# Designing a nanobody against an SHSP domain-containing protein

The target is an SHSP domain-containing protein from Bacteria candidate phyla.

Target sequence: MKHSVSDLDNDYNVTQINVVFDEASELEDTALAIIHWQPLYDLYVTGDSVVVTIEIAGVAVRDFAIYLGREYLIIDGLRKSHDVFTSDCCTFHNIEIPYGRFNRKIDFPIPVEPRQYQYSVNHGILTLKLPCVKEKIIPVEEG

Starting nanobody, numbered sequentially: DVQLQASGGGSVQAGGSLRLSCVASQNLDDFMSLGWYRQVPGSQRERVALIYDGSTTYAGSVEGRFTISRDNAKNSIYLQMNNLKPEDSAVYYCRAVQQRAYWGQGTQVTVSS

Co-folded model of the target and the binder:
């Protein structure tokens, strides 16, 4: 059986994001790591999907993971600093870009189908599109 | 910080009714989503009923038997549960979502045959 994340003929370089499905609880133990920053994100609902966009410029695909549940996602990863920060030959005049370990929990207003996710990473923006759980809508005229 | 206080659980015979209540510490209009979830030990938490964008939705297993409602004056969300079945036994949690989700502490519903 072929490995769906990286086919056997694709194991030279993993280019897919790492998604872990968390169906049991929101109990994520990340207490052992120091979190340096939280990525910015937008969340919106379009038709019957939740769309989350997360700003992760400078973060390699292998350096973060998505923990994806029906009511939330968690992005956890590392933005590696520049080699210049370890150099003795410069003077910093302004340092604002956060580096290091990051973690952010993003709660959904409506439940989704995590295993049907779609994603893209373009220009440092991760976009996750998550279909909403199919449900019967009770119209206002019901009563 | 938002706090949700759930109540109204209890034991009831099959076919009976219960009404769950959840009081929020702030105005319900501040939330984009309001709902009730339930969980049986060892199982995933499942959405029972939801108010979102002026509409209500229900899990198929409770449709026609359960009704979610709200009272803005009391900052309260309700779940009217009719024709209860043993399969409805669970801990019921209210949930409200602004930028993040807030959960009530849960209230046990037990339905005996």
């Amino acid at each position: 059986m072929k490995h769906s994340v990286s086919d056997l003929d694709n194991d030279y370089n993993v280019t897919q994001i790492n998604v872990v499905f968390d169906e049991a609880s929101e109990l994520e133990d990340t207490a052992l790591a120091i979190i340096h920053w939280q990525p910015l994100y937008d969340l919106y609902v379009t038709g019957d999907s939740v769309v989350v966009t997360i700003e992760i410029a400078g973060v390699a695909v292998r350096d973060f993971a998505i923990y994806l549940g029906r009511e939330y996602l968690i992005i956890d990863g590392l933005r590696k600093s520049h080699d210049v920060f370890t150099s003795d030959c410069c003077t910093f005049h302004n340092i604002e870009i956060p580096y290091g370990r990051f973690n952010r929990k993003i709660d959904f207003p409506i439940p989704v189908e995590p295993r049907q996710y779609q994603y893209s990473v373009n220009h440092g923006i991760l976009t996750l599109k998550l279909p909403c759980v199919k449900e019967k809508i009770i119209p206002v005229e019901e009563g | 910080d938002v706090q949700l206080q759930a109540s109204g659980g209890g034991s009831v015979q099959a076919g009976g009714s219960l009404r769950l209540s959840c009081v929020a510490s702030q105005n319900l209009d501040d939330f984009m989503s309001l709902g009730w979830y339930r969980q049986v030990p060892g199982s995933q938490r499942e959405r029972v009923a939801l108010i979102y964008d002026g509409s209500t939705t229900y899990a198929g297993s409770v449709e026609g038997r359960f009704t979610i409602s709200r009272d803005n004056a009391k900052n309260s969300i309700y779940l009217q549960m009719n024709n209860l079945k043993p399969e409805d036994s669970a801990v019921y949690y209210c949930r409200a979502v602004q930028q993040r989700a807030y959960w009530g502490q849960g209230t046990q519903v037990t339905v005996s045959s």

All structures and effects on binding here are a model's informed guesses, not measurements.

## T57D

With T57D, predicted binding went up. The starting nanobody could not be placed reliably on the target, but this design could, with D57 in CDR2 grazing the target's E135, K136 and I137. A negative charge near K136 may have helped, though such light contact explains little. It became the current lead.

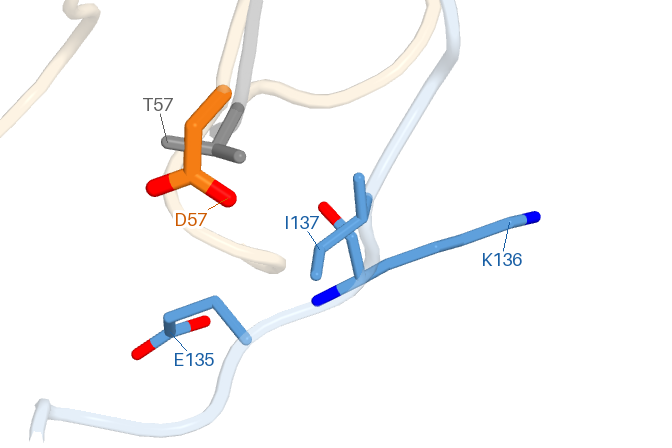
T57D near target E135, K136 and I137, with the old side chain gray, the new one orange and target residues blue. In every panel, a dashed line is a polar contact in that particular model; a bond that most other predictions lack is treated as absent in the text.

## Y52R + Y58F

Making Y52R + Y58F would probably compromise binding severely. In CDR2, Y52 had rested against the target's V45, P109 and I110, while Y58 only brushed E135, K136 and I138. The variant had no dependable docking position. Arginine seems a poor match for that hydrophobic patch, but the mutations were not separated.

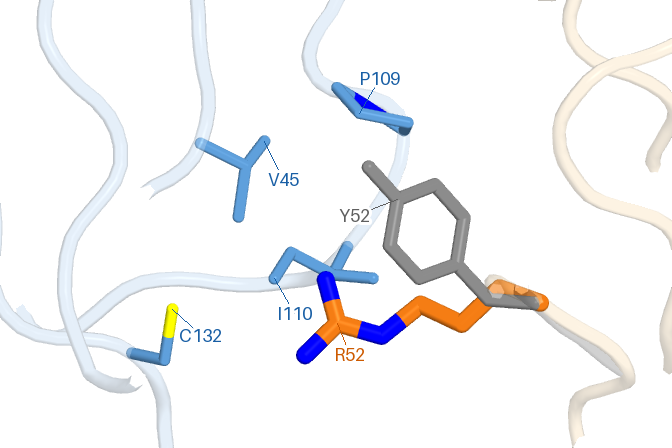
Y52R overlaid on the earlier pose, beside target V45, P109, I110 and C132.

## G54A

When G54A was made, predicted binding went down. G54 in CDR2 had no consistent target contact, yet alanine left the placement uncertain. Perhaps the loop needs a backbone shape that glycine adopts more easily.

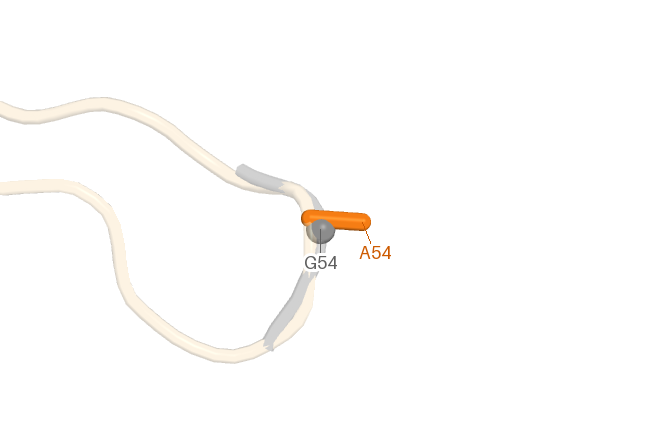
G54A, with no target residue close enough to draw.

## A101T

In this binder, A101T sharply reduced predicted binding. A101 in CDR3 had touched the target's D107 and hydrogen-bonded to it through its own backbone. Threonine can make the same bond, so the contacts do not explain why the model could no longer settle on a complex.

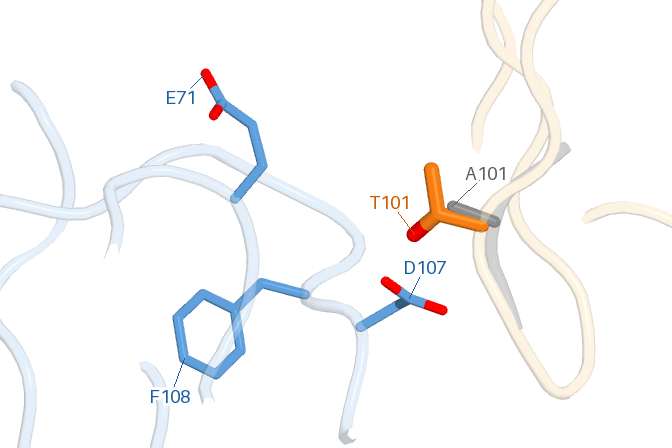
A101T overlaid on the earlier pose, beside target E71, D107 and F108.

## Y52I

Between the current lead and the Y52I variant, the better predicted binder was the lead, by far. Isoleucine is hydrophobic, but with it the binder lost its defined seat on the target's V45, P109 and I110. That patch probably needs the reach and flat face of tyrosine's ring.

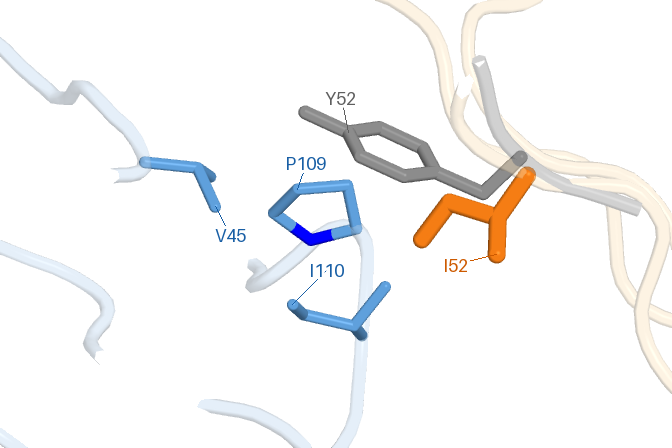
Y52I overlaid on the earlier pose, beside target V45, P109 and I110.

## Q99V

Engineered into the current lead, Q99V greatly loosened predicted binding. Q99 in CDR3 had only skimmed the target's Y41 and D107, too little to explain why the pose became unreliable. A branched, nonpolar residue may have disturbed the loop itself.

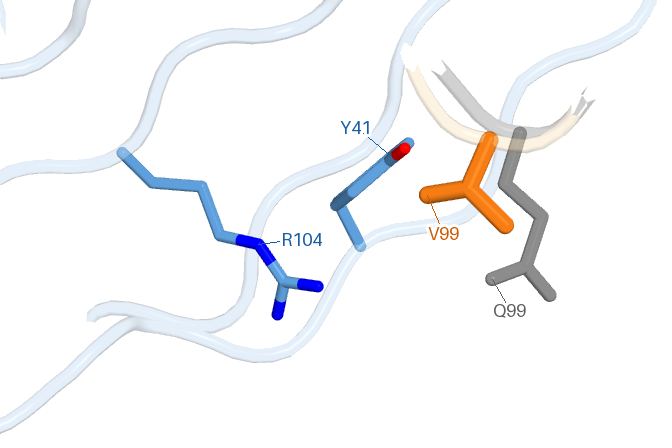
Q99V near target Y41 and R104.

## S33A + L50I

With S33A + L50I, predicted binding fell. S33 in CDR1 had sat against the target's P109 and hydrogen-bonded to its backbone, while L50 in CDR2 leaned on I110. Alanine lacks the hydroxyl and isoleucine branches differently, so either could explain the variant's uncertain placement.

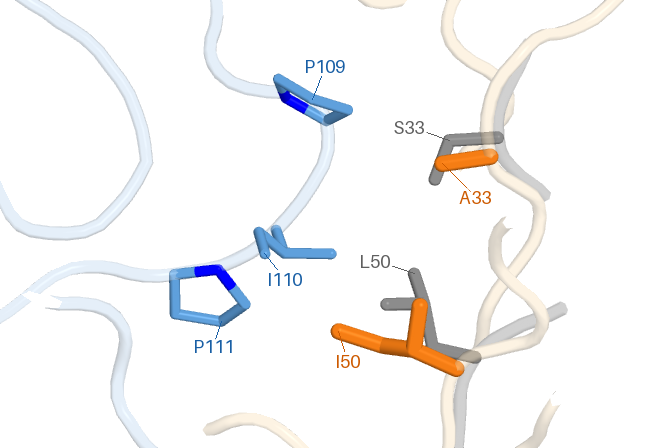
S33A + L50I beside target P109, I110 and P111.

## R95S

Introducing R95S would probably impair binding badly. R95 in CDR3 had lain against the target's E71 and hydrogen-bonded to the backbones of E71 and F108. Serine is uncharged and likely too short to span that gap, and no trustworthy complex emerged.

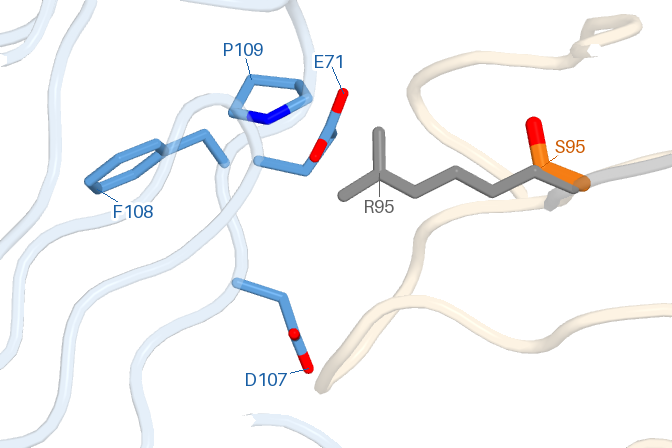
R95S overlaid on the earlier pose, beside target E71, D107, F108 and P109.

## T56A + Y58A

When T56A + Y58A were made, predicted binding rose. Previously, T56 had hydrogen-bonded to the backbone of the target's I138, and Y58 had made only glancing contacts. Now CDR2 paired with the target backbone to backbone, A56 with I138 and A58 with K136, and both alanines nestled against I138.

The binder's E63 lost contact with I138, but its I51 met the target's V140, its T67 met E141, and its I68 formed a backbone bond with E141. Smaller side chains probably let the target's C-terminal tail lie closer, like an added β-strand. Neither mutation can take sole credit, and both entered the current lead.

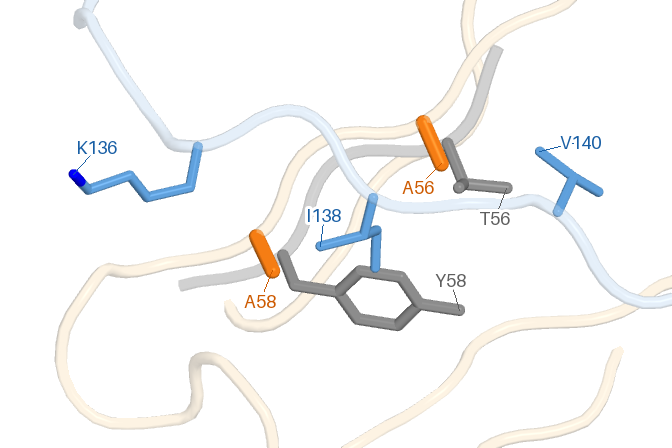
T56A + Y58A beside target K136, I138 and V140.

## A56P + D57S

In this binder, A56P + D57S reduced predicted binding. S57 kept the contact D57 had with the target's E135 and added a hydrogen bond. P56, however, gave up the backbone bond to I138 and touched V140 instead. The binder's I51 left V140, and its I68 and R70 lost their backbone bonds to E141. Proline has no backbone NH to donate, making it the likelier cause.

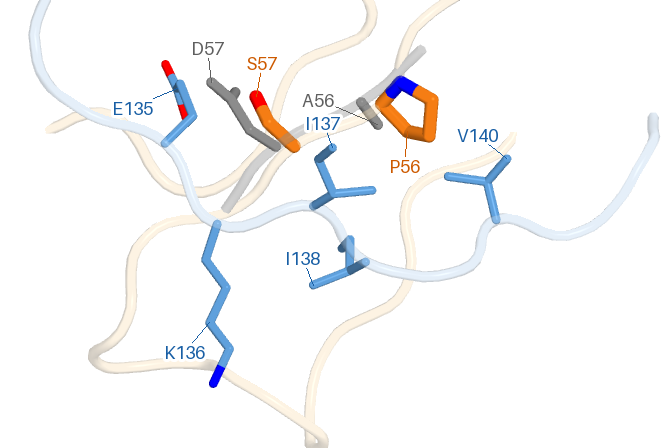
A56P + D57S beside target E135, K136, I137, I138 and V140.

## Y52V + A56W

Of the current lead and the Y52V + A56W variant, the lead was predicted to bind far better. Valine removed the ring that covered the target's V45, P109 and I110, while tryptophan added bulk where A56 fitted against I138. Either could account for the loss of a credible pose.

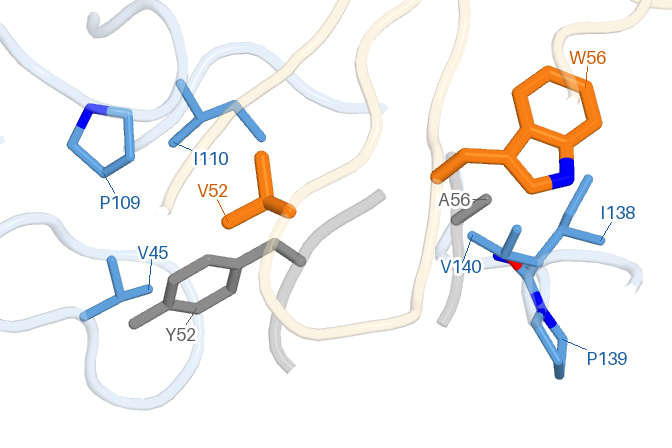
Y52V + A56W beside target V45, P109, I110, I138, P139 and V140.

## V97W

Built into the current lead, V97W tightened predicted binding. V97 in CDR3 had touched only the target's P109. Tryptophan spread across L43, D107, F108 and P109 and hydrogen-bonded to the backbones of D107 and F108. Its broad ring and NH donor plausibly suit this mix of nonpolar surface and exposed backbone.

Elsewhere, the binder's D57 gained hydrogen bonds to the backbones of target E135 and K136, its R95 traded a bond to E71's backbone for one to P109's, and its framework R47 stopped pressing against E135. This design became the current lead.

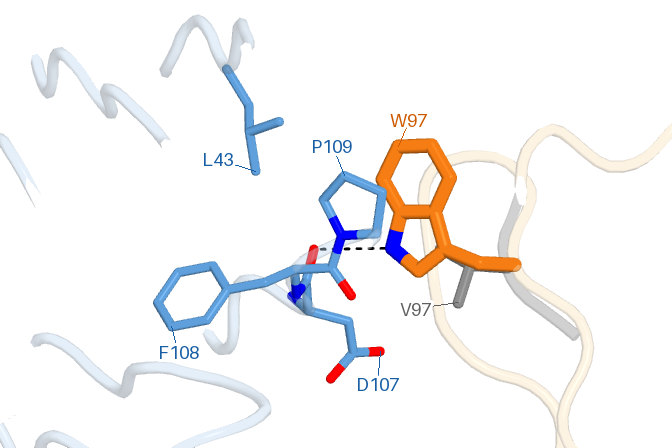
V97W beside target L43, D107, F108 and P109.

## A56P

With A56P alone, predicted binding dropped. The backbone bond and close fit with the target's I138 disappeared, leaving proline without a lasting contact. The binder also lost R47's salt bridge to E135, D57's bond to E135's backbone and Y52's contact with V45. New contacts from binder Y37 to P111 and binder W103 to E71 apparently did not compensate. This supports the idea that proline breaks the strand pairing.

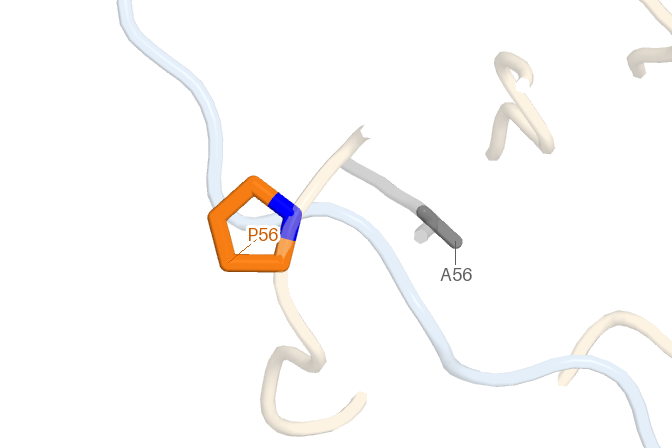
A56P with the old binder overlaid on the new pose, and no target residue close enough to draw.

## I51M + A56M

Adding I51M + A56M would probably weaken binding greatly. M51 lost the contact I51 had with the target's V140. M56 kept the backbone bond to I138, but its side chain moved to V140. Although binder R47 regained contact with E135, D57 lost its bond to K136, and I68 and S69 lost their links to E141. One or both methionines may have nudged the tail out of place.

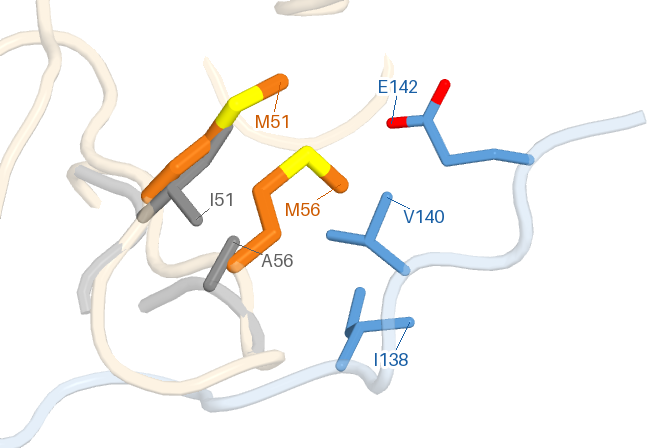
I51M + A56M beside target I138, V140 and E142.

## G54A

When G54A was made in this later lead, predicted binding fell steeply. G54 had only grazed the target's V140, yet alanine again left the complex poorly defined. Both results suggest that glycine matters for the shape of CDR2.

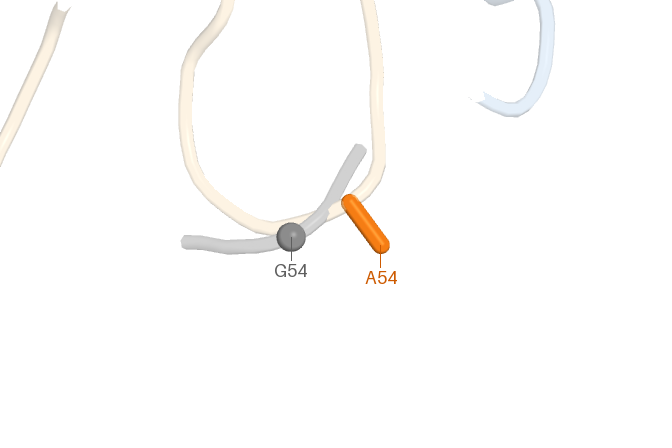
G54A in the later lead, with no target residue close enough to draw.

## S55T + A101T

In this binder, S55T + A101T boosted predicted binding. T55 in CDR2 skimmed the target's V140 just as serine had, and T101 kept alanine's contact and backbone bond with D107, so the contacts do not explain the gain. A101T alone had fared very poorly earlier, and the difference could lie in S55T or in the mutations adopted since. Both mutations were kept.

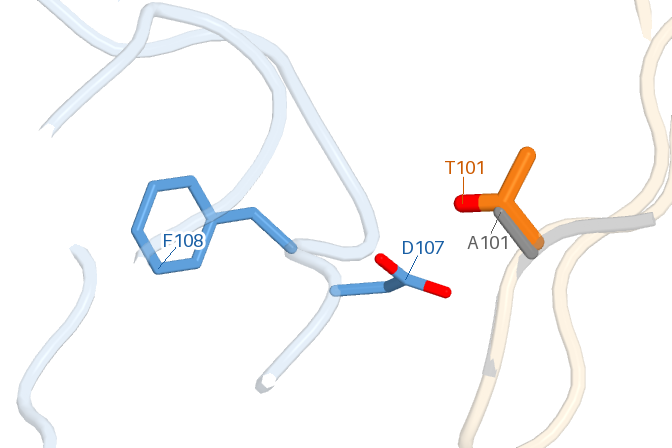
A101T beside target D107 and F108.

## What this target wants from a binder

The best design carried S55T + T56A + T57D + Y58A + V97W + A101T and was predicted to bind far better than the start.

Final sequence: DVQLQASGGGSVQAGGSLRLSCVASQNLDDFMSLGWYRQVPGSQRERVALIYDGTADAAGSVEGRFTISRDNAKNSIYLQMNNLKPEDSAVYYCRAWQQRTYWGQGTQVTVSS

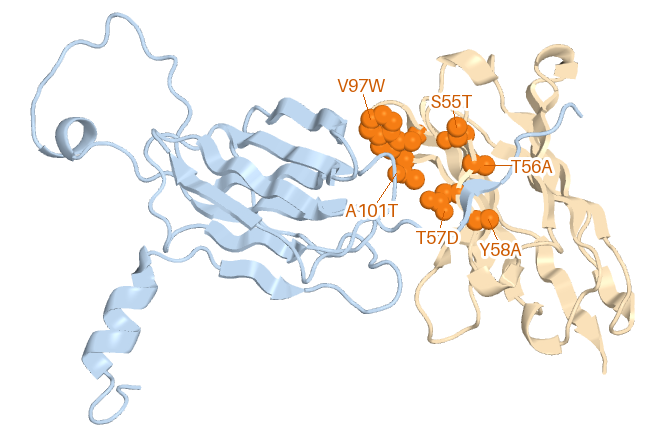
The final complex, with the target pale blue, the binder pale orange and side chains that differ from the start as orange spheres.

Along the target's tail, the predictions favor backbone pairing. Small residues at binder positions 56 and 58 lay against I138 and bonded to the backbones of I138 and K136. Between them, D57 bonded to the backbones of E135 and K136. Farther along, the binder's I51 met V140, and its framework I68 and R70 paired with E141.

Around the target's D107 to I110, the predictions favor large aromatics: Y52 over V45, P109 and I110, and W97 over D107 to P109. They also favor a long, positive R95, which ended up salt-bridged to the target's E71. The binder's S33 and L50 supplied a hydroxyl and a nonpolar contact here, though they were only changed together. Framework salt bridges, never tested directly, joined binder R45, R47 and E63 to target E26, E135 and K136, respectively.

The predictions argue against proline at binder position 56, losing the ring at 52, shortening R95, and putting alanine at 54 or valine at 99. Bulky residues at 56 also fared badly, though only alongside other mutations, and threonine at 101 depended on its context.